Engineer: The target is the RNA-binding protein KhpA from unclassified Elusimicrobiota: MKELVEYIVKSLVDNSKEVNISIDDSEIGKVIKIKVDDSDKGRIIGKQGKIIKAIRQVVAAAATKKNEKYRVEVLE

The starting minibinder is: MTIEEIFKMNDEKLIKFIRKLVRLFKKNGLSDDEAEIFFQEIVSNYDLNPTIAKRAMSFFFEVLKEEYQ

In silico complex, binder last:
């Protein structure tokens, strides 16, 4: 999961060196935390949120295959 | 080089990106249909001219066929 999200995010941004993907466990599931340079946040969101929605859909599908629940957060 | 730049410039880099992406989708248990939906969303985000978009989708379908058999 982390490798997939990292590859996608690094391909979307200008500052790939600033990309950090972490996965935190919580009582209700896992959280994928996406850190990117502030100048790249729009690239992760995409037009009308299209990119972040697509990322969330991929993560949800992969999580379902593993019988897990994942959330995606774009860190400030 | 972002994927937007790759779509516009270089077949070899585009195919390499697509192949790694598809292999990562397989590794995570995603179907070819789920991979297609994602890639279509990425392509559509950039308002590519139809020729560039068709080329990208054509490479994507070829890689899907190869990797998912």
């Amino acid at each position: 999961m982390k490798e997939l999200v990292e590859y996608i995010v690094k391909s979307l941004v200008d500052n790939s060196k600033e990309v950090n993907i972490s996965i935190d466990d919580s009582e209700i599931g896992k959280v994928i935390k996406i850190k990117v340079d502030d100048s790249d946040k729009g690239r992760i969101i995409g037009k009308q949120g299209k990119i972040i929605k697509a990322i969330r859909q991929v993560v949800a599908a992969a999580a379902t295959k593993k019988n897990e629940k994942y959330r995606v957060e774009v860190l400030e | 080089m972002t994927i937007e730049e790759i779509f516009k410039m270089n077949d070899e880099k585009l195919i390499k990106f697509i192949r790694k992406l598809v292999r990562l989708f397989k590794k995570n248990g995603l179907s070819d249909d789920e991979a297609e939906i994602f890639f279509q969303e990425i392509v559509s985000n950039y308002d590519l001219n139809p020729t560039i978009a068709k080329r990208a989708m054509s490479f994507f379908f070829e890689v899907l066929k190869e990797e998912y058999q």

Analyst: All structures and effects on binding here are computed predictions, not measurements.

Engineer: The first trial mutates the binder with p.Phe17Leu, p.Gly29Gln and p.Asp47Trp. Phe17 touches target Tyr7 and Ser11, Gly29 grazes target Lys65, and Asp47 salt-bridges target Lys47. Which binds more strongly, variant or parent?

Analyst: The parent, by a wide predicted margin, so it stays. The binder docks differently, with Trp47 against target Lys66 and neither other new residue in steady contact. No single mutation can be blamed.

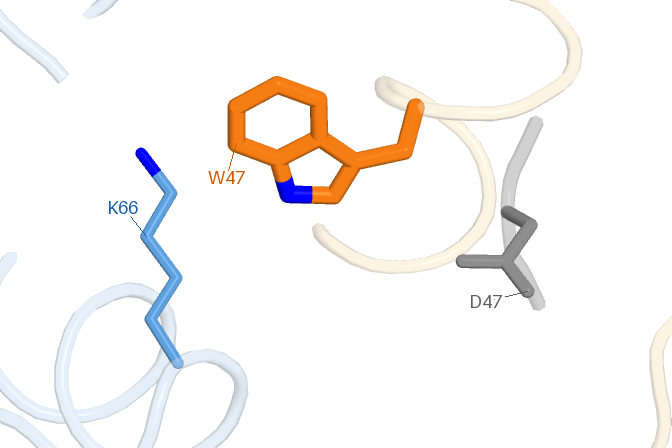
p.Asp47Trp near target Lys66, with the old binder overlaid on the new pose, the old side chain gray, the new orange and the target blue. Throughout, dashed lines are the polar contacts of just the one model drawn; some don't hold up in repeat predictions, and the text doesn't count them.

Engineer: Binder Ile3 touches target Ser11 and Leu12, and loop residue Leu30 touches target Ala61. What happens with p.Ile3Thr and p.Leu30Lys?

Analyst: Predicted binding gets much weaker. Thr3 hydrogen-bonds to target Ser11 but loses its packing there, while Lys30 reaches the backbone of target Val58. One or both sites may prefer a nonpolar side chain.

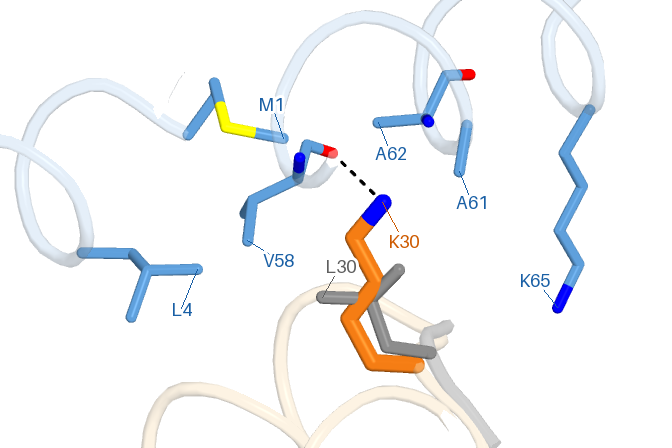
p.Leu30Lys beside target Val58, Ala61 and Ala62.

Engineer: Binder Lys20, in helix 2, lies against target Tyr7, and Leu30 against target Ala61. Do p.Lys20Arg and p.Leu30Ile compromise binding?

Analyst: No, they strengthen predicted binding, and this becomes the parent. Arg20 stays on target Tyr7, while Ile30 meets target Val58 and Ala62. Its branching may fit that patch better, though neither mutation is isolated.

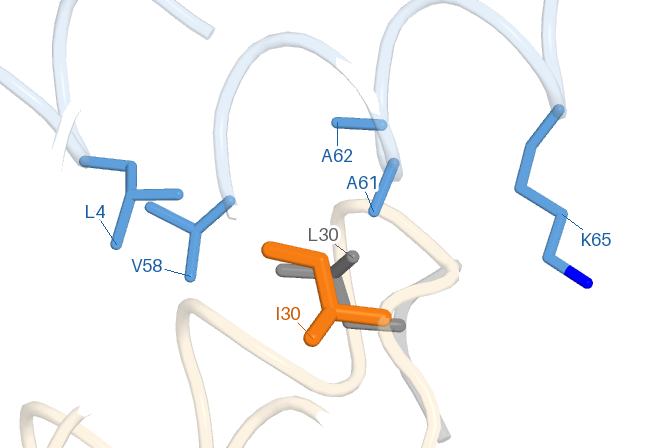
p.Leu30Ile beside target Val58, Ala61 and Ala62.

Engineer: In binder helix 2, Leu24 touches target Glu3, Leu4 and Tyr7, and Phe25 touches target Leu4 and Val58. Are p.Leu24Phe and p.Phe25His favorable?

Analyst: No, they are predicted to be very unfavorable. The pose changes and neither residue holds a contact. Added bulk and polarity probably disrupt the fit around target Leu4.

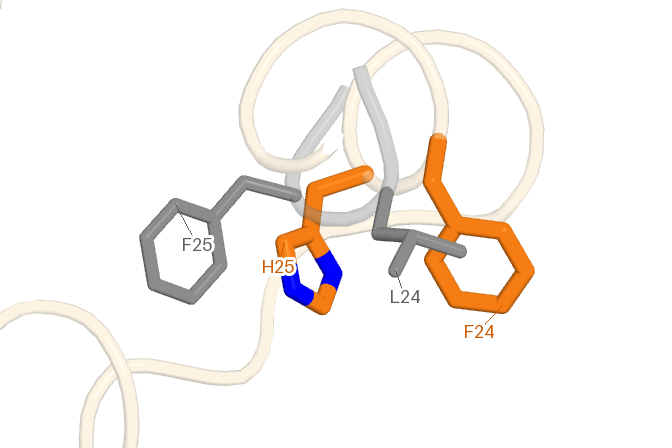
p.Leu24Phe and p.Phe25His, with the old binder overlaid on the new pose.

Engineer: Binder Ile3 pairs backbones with target Ser11, Phe25 touches target Leu4 and Val58, and Asn28 hydrogen-bonds to target Met1's backbone. Rank p.Ile3Val, p.Phe25Met and p.Asn28Glu together against the parent.

Analyst: They look equivalent in the prediction, so the parent stays. Both hydrogen bonds survive, and Glu28 gains a salt bridge to target Lys66, but Met25 loses target Val58. Gains and losses may cancel.

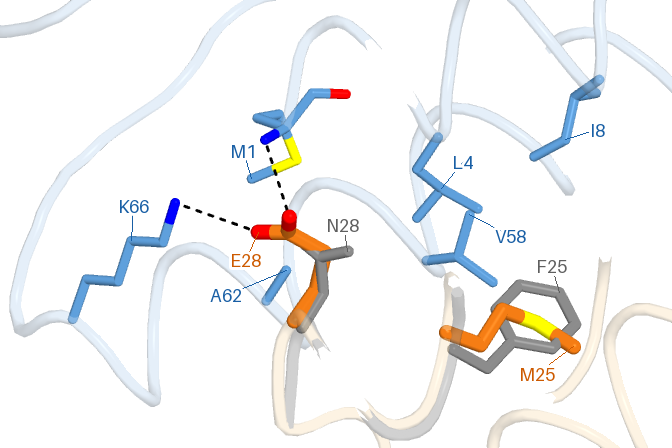
p.Asn28Glu and p.Phe25Met near target Met1, Leu4, Val58 and Lys66.

Engineer: Binder Arg20 touches target Tyr7. In helix 3, Ile42 and Asn45 touch target Ile51, and Asn45 hydrogen-bonds to target Lys47. What happens with p.Arg20Tyr, p.Ile42Glu and p.Asn45Ser?

Analyst: Modelled binding drops sharply. Tyr20 gains a hydrogen bond to target Glu3, but Ser45 loses those to target Lys47. Glu42 also puts charge near the target's nonpolar Leu12 and Ile51, which is probably costly.

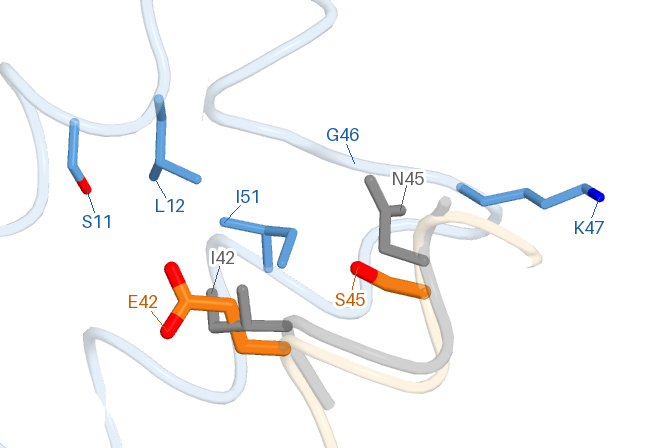
p.Asn45Ser and p.Ile42Glu near target Leu12, Lys47 and Ile51.

Engineer: Binder Thr2 only brushes the region around target Asp14, and Glu41, in helix 3, touches target Ala54. Tell me if p.Thr2Asn and p.Glu41Val compromise binding.

Analyst: They don't; predicted binding improves, and both carry forward. Asn2 hydrogen-bonds to target Asp14, and Val41 rests against target Lys50 and Ala54. Either the new bond or the less polar surface could be responsible.

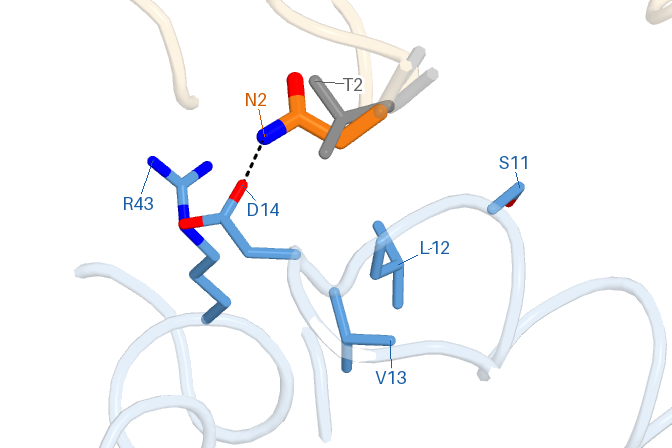
p.Thr2Asn near target Asp14 and Arg43.

Engineer: Binder Glu4 salt-bridges target Arg43, Phe25 touches target Leu4 and Val58, and Glu34 skims target Val58 and Ala61. Are p.Glu4Pro, p.Phe25Ile and p.Glu34Phe favorable?

Analyst: No, strongly unfavorable as computed. Phe34 covers target Gln57, Val58 and Ala61, but Ile25 hardly reaches the target and the salt bridge disappears. Binder Ile3 also loses its backbone bond to target Ser11, perhaps because proline distorts the start of helix 1.

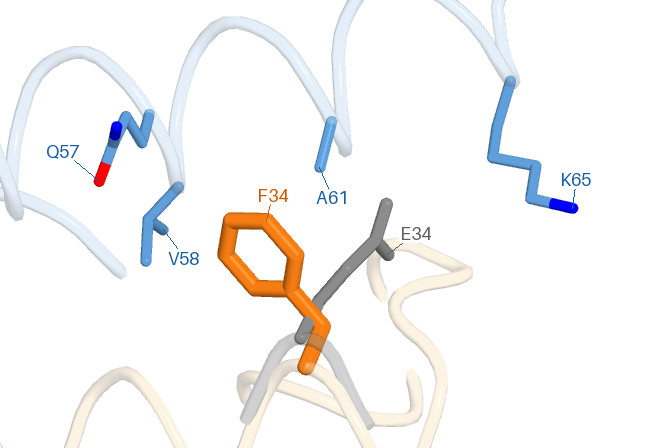
p.Glu34Phe beside target Gln57, Val58 and Ala61.

Engineer: Binder Leu21 touches target Tyr7 and Ile8, Leu24 target Glu3, Leu4 and Tyr7, and Ile30 target Val58 and Ala62. How do p.Leu21Phe, p.Leu24Ala and p.Ile30Pro rank against the parent?

Analyst: The parent is predicted to bind far more strongly. The binder shifts, leaving all three without steady contacts. Reshaping so much nonpolar surface likely spoils the fit.

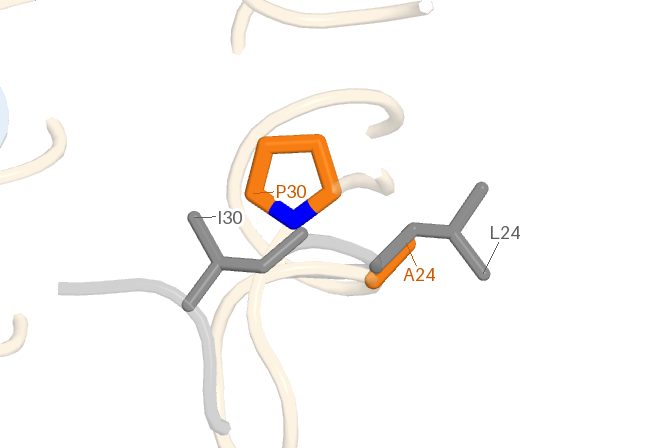
p.Ile30Pro and p.Leu24Ala, with the old binder overlaid on the new pose.

Engineer: Binder Phe25 touches target Leu4 and Val58, Lys27 salt-bridges target Glu3, and Asn45 hydrogen-bonds to target Lys47. What happens with p.Phe25Gln, p.Lys27Trp and p.Asn45Thr?

Analyst: Expected binding gets much weaker. The pose changes and all those contacts vanish, plausibly because packing, charge pairing and hydrogen bonding are disturbed at once.

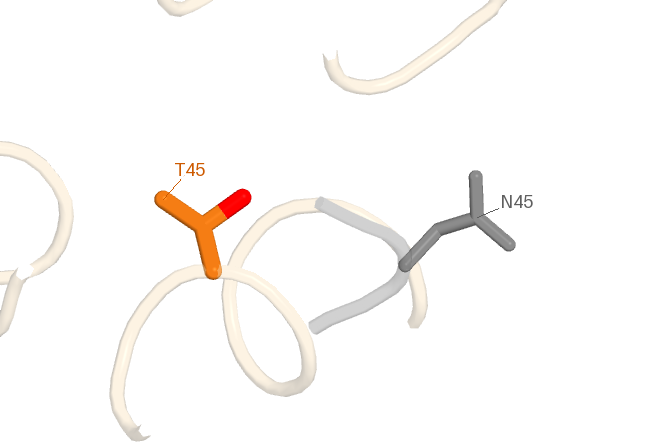
p.Asn45Thr, with the old binder overlaid on the new pose.

Engineer: Binder Asn28 contacts target Met1 and Leu4, and Gly29 grazes target Lys65. Do p.Asn28Glu and p.Gly29Ala compromise binding?

Analyst: Yes, severely in the prediction. The binder docks differently, with neither residue steadily engaged. Since Glu28 is tolerated in an earlier combination, suspicion falls on Ala29: the loop may need backbone angles that favor glycine.

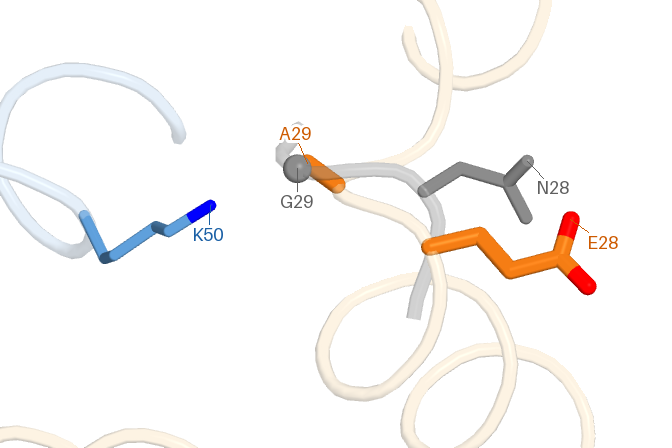
p.Asn28Glu and p.Gly29Ala near target Lys50, with the old binder overlaid on the new pose.

Engineer: Binder Glu4 salt-bridges target Arg43, and Leu24 touches target Glu3, Leu4 and Tyr7. Are p.Glu4Gln and p.Leu24Ile favorable?

Analyst: They are predicted to be neutral, and the parent stays. Gln4 hydrogen-bonds to target Arg43 and Ile24 keeps the same partners, so each seems an adequate substitute.

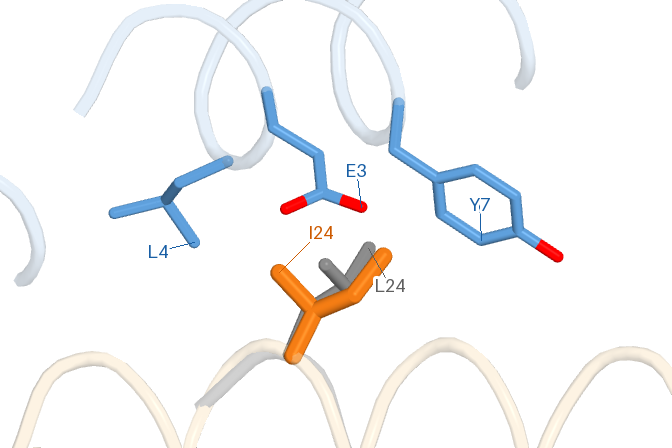
p.Leu24Ile beside target Glu3, Leu4 and Tyr7.

Engineer: Binder Arg20 and Leu24 both touch target Tyr7, and Asn45 hydrogen-bonds to target Lys47. Which binds more strongly, the parent or a variant with p.Arg20Val, p.Leu24Asn and p.Asn45Tyr?

Analyst: The parent, by far, as modelled. None of the three holds a contact in the altered pose. Polar Asn24 probably suits its nonpolar site poorly, and Tyr45 may be too large to reproduce asparagine's bonds.

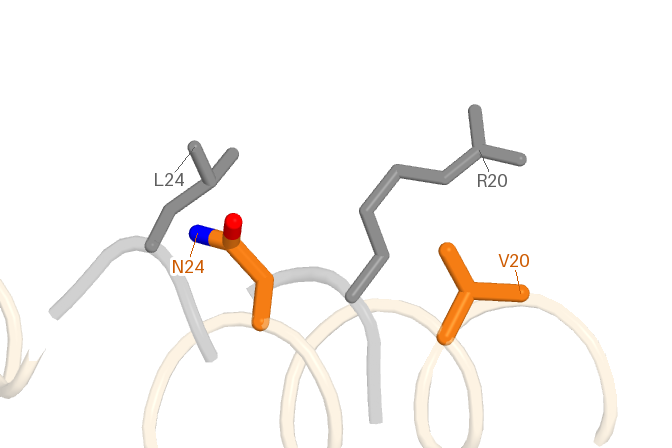
p.Leu24Asn and p.Arg20Val, with the old binder overlaid on the new pose.

Engineer: Binder Arg20 touches target Tyr7, Phe25 target Leu4 and Val58, and Asn28 hydrogen-bonds to target Met1. What happens with p.Arg20Phe, p.Phe25Trp and p.Asn28Val?

Analyst: Predicted binding falls steeply. Phe20 keeps target Tyr7, but Trp25 loses target Val58, and Val28 trades the hydrogen bond for contact with target Ala62. An oversized ring and the missing bond may both contribute.

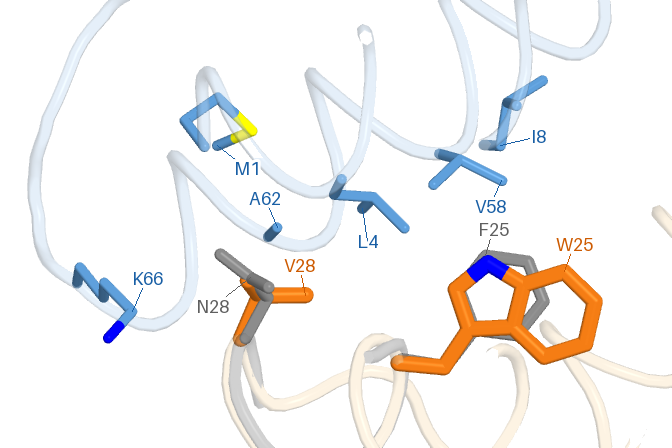
p.Asn28Val and p.Phe25Trp near target Met1, Leu4, Val58 and Ala62.

Engineer: Binder Arg20 leans on target Tyr7, and Ile30 on target Val58 and Ala62. Tell me if p.Arg20Thr and p.Ile30Thr compromise binding.

Analyst: No, computed binding is intact, though the parent stays. Thr20 keeps target Tyr7, while Thr30 only skims target Val58. New contacts elsewhere, including binder Phe25 with target Ile8, may compensate.

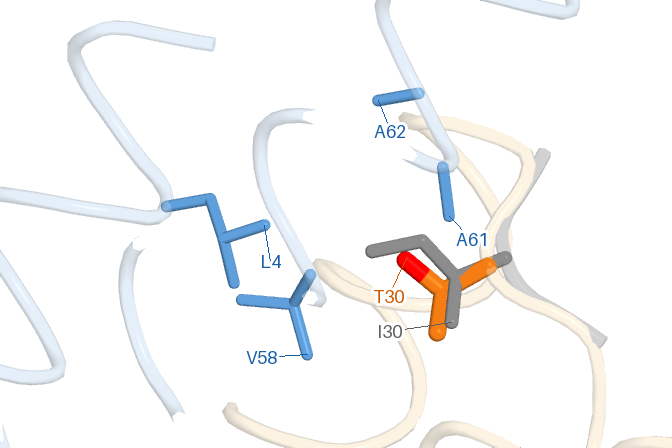
p.Ile30Thr near target Val58 and Ala62.

Engineer: Binder Asn2 hydrogen-bonds to target Asp14, and Asn45 to target Lys47. Are p.Asn2Asp and p.Asn45Met favorable?

Analyst: No, the prediction is very unfavorable. Asp2 replaces binder Glu4 as the partner of target Arg43 but sits near target Asp14. Met45 touches target Lys47, Lys50 and Ile51 without hydrogen bonding. Charge repulsion and lost bonds are both plausible causes.

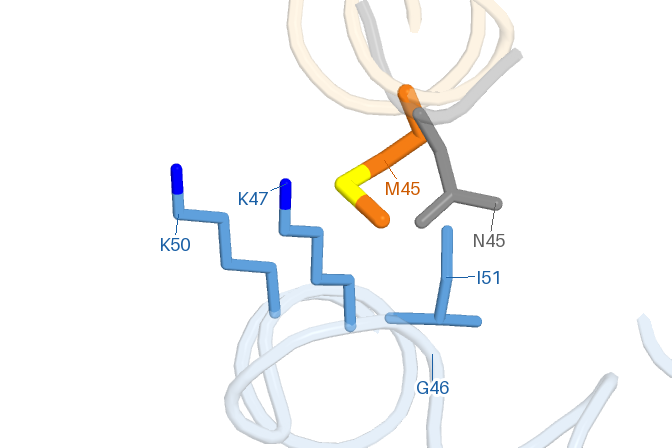
p.Asn45Met beside target Lys47, Lys50 and Ile51.

Engineer: Binder Asn28 contacts target Met1 and Leu4, Ile30 target Val58 and Ala62, and Ile42 target Ile51. Rank p.Asn28Glu, p.Ile30Val and p.Ile42Leu together against the parent.

Analyst: The variant appears stronger in the prediction and becomes the parent. Glu28 keeps its contacts and salt-bridges target Lys66, while binder Arg20 pairs with target Glu3. Val30 retains target Ala62, and Leu42 makes only glancing contact. The charge pairs may help, but Glu28's mixed results suggest that context matters.

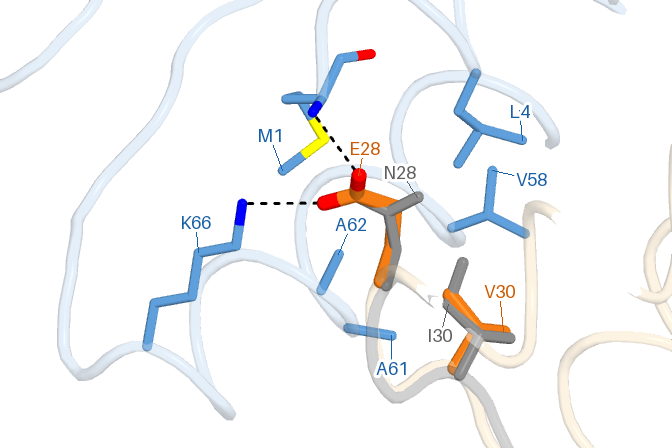
p.Asn28Glu and p.Ile30Val near target Met1, Leu4, Ala62 and Lys66.

Engineer: Binder Ile3 touches target Ser11 and Leu12, Phe17 target Tyr7 and Ser11, and Leu42 brushes target Leu12 and Ile51. What happens with p.Ile3Val, p.Phe17Ile and p.Leu42Phe?

Analyst: Modelled binding gets much weaker. Phe42 meets target Leu12, but Val3 and Ile17 lose packing against target Ser11. Val3 is tolerated earlier, so removing the ring at 17 or adding one at 42 seems the likelier cause.

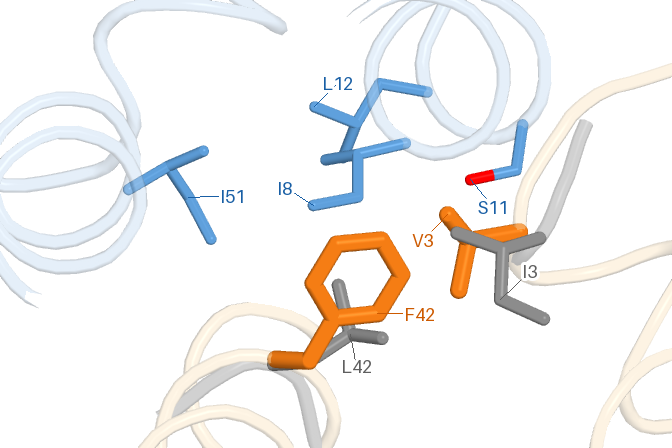
p.Ile3Val and p.Leu42Phe near target Ser11, Leu12 and Ile51.

Engineer: Binder Lys16 grazes target Tyr7, while Phe38, in helix 3, nestles among target Ile8, Ala54, Ile55 and Val58. Do p.Lys16Ile and p.Phe38Ala compromise binding?

Analyst: Yes, predicted binding suffers greatly. Ile16 remains peripheral, and Ala38 scarcely reaches target Val58. Emptying that hydrophobic pocket is the probable cause.

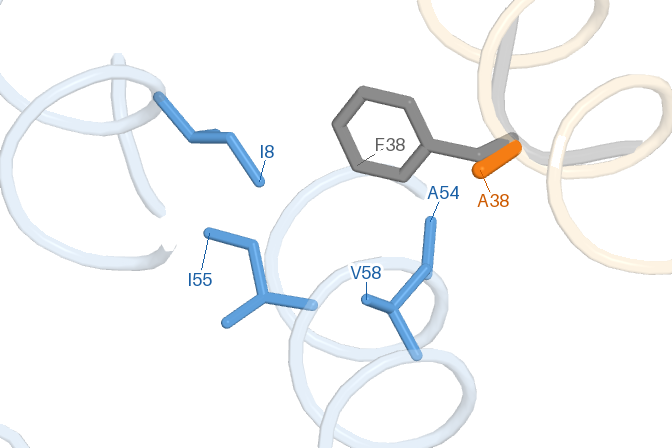
p.Phe38Ala near target Ile8, Ala54, Ile55 and Val58.

Engineer: Which design is best overall?

Analyst: The one carrying p.Thr2Asn, p.Lys20Arg, p.Asn28Glu, p.Leu30Val, p.Glu41Val and p.Ile42Leu. It has a confidently modelled interface and is predicted to bind far better than the start: MNIEEIFKMNDEKLIKFIRRLVRLFKKEGVSDDEAEIFFQVLVSNYDLNPTIAKRAMSFFFEVLKEEYQ

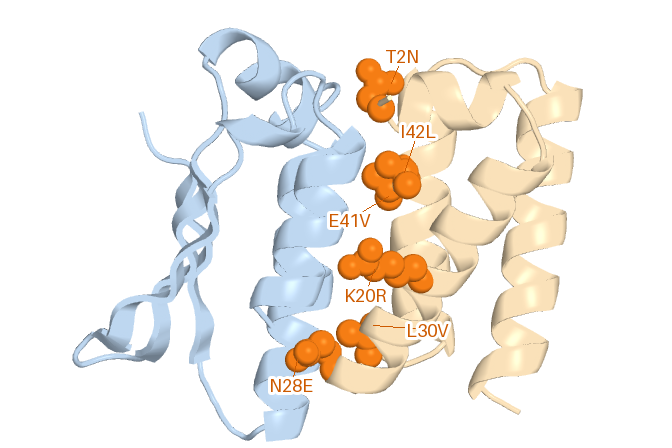
The final complex, with the target pale blue, the binder pale orange and side chains that differ from the start as orange spheres.

Engineer: What does this target want from a binder?

Analyst: The predictions favor a hydrophobic center, with binder Phe17, Leu21, Leu24, Phe25 and Phe38 covering target Leu4, Tyr7, Ile8 and Val58. Isoleucine at 24 and methionine at 25 appear tolerated. Around these, the best design places aliphatic side chains at binder positions 3, 30, 41 and 42.

At the rim, they favor matched polar partners: binder Asn2 with target Asp14, Glu4 or Gln4 with target Arg43, Arg20 and Lys27 with target Glu3, Glu28 with target Lys66, and Asn45 and Asp47 with target Lys47.

Because the mutations come in groups, individual blame is uncertain. Still, the predictions argue against shrinking binder Phe38, replacing Phe17, Gly29 or Asn45, enlarging the central side chains, introducing proline, or placing charge against nonpolar patches or an acid beside target Asp14.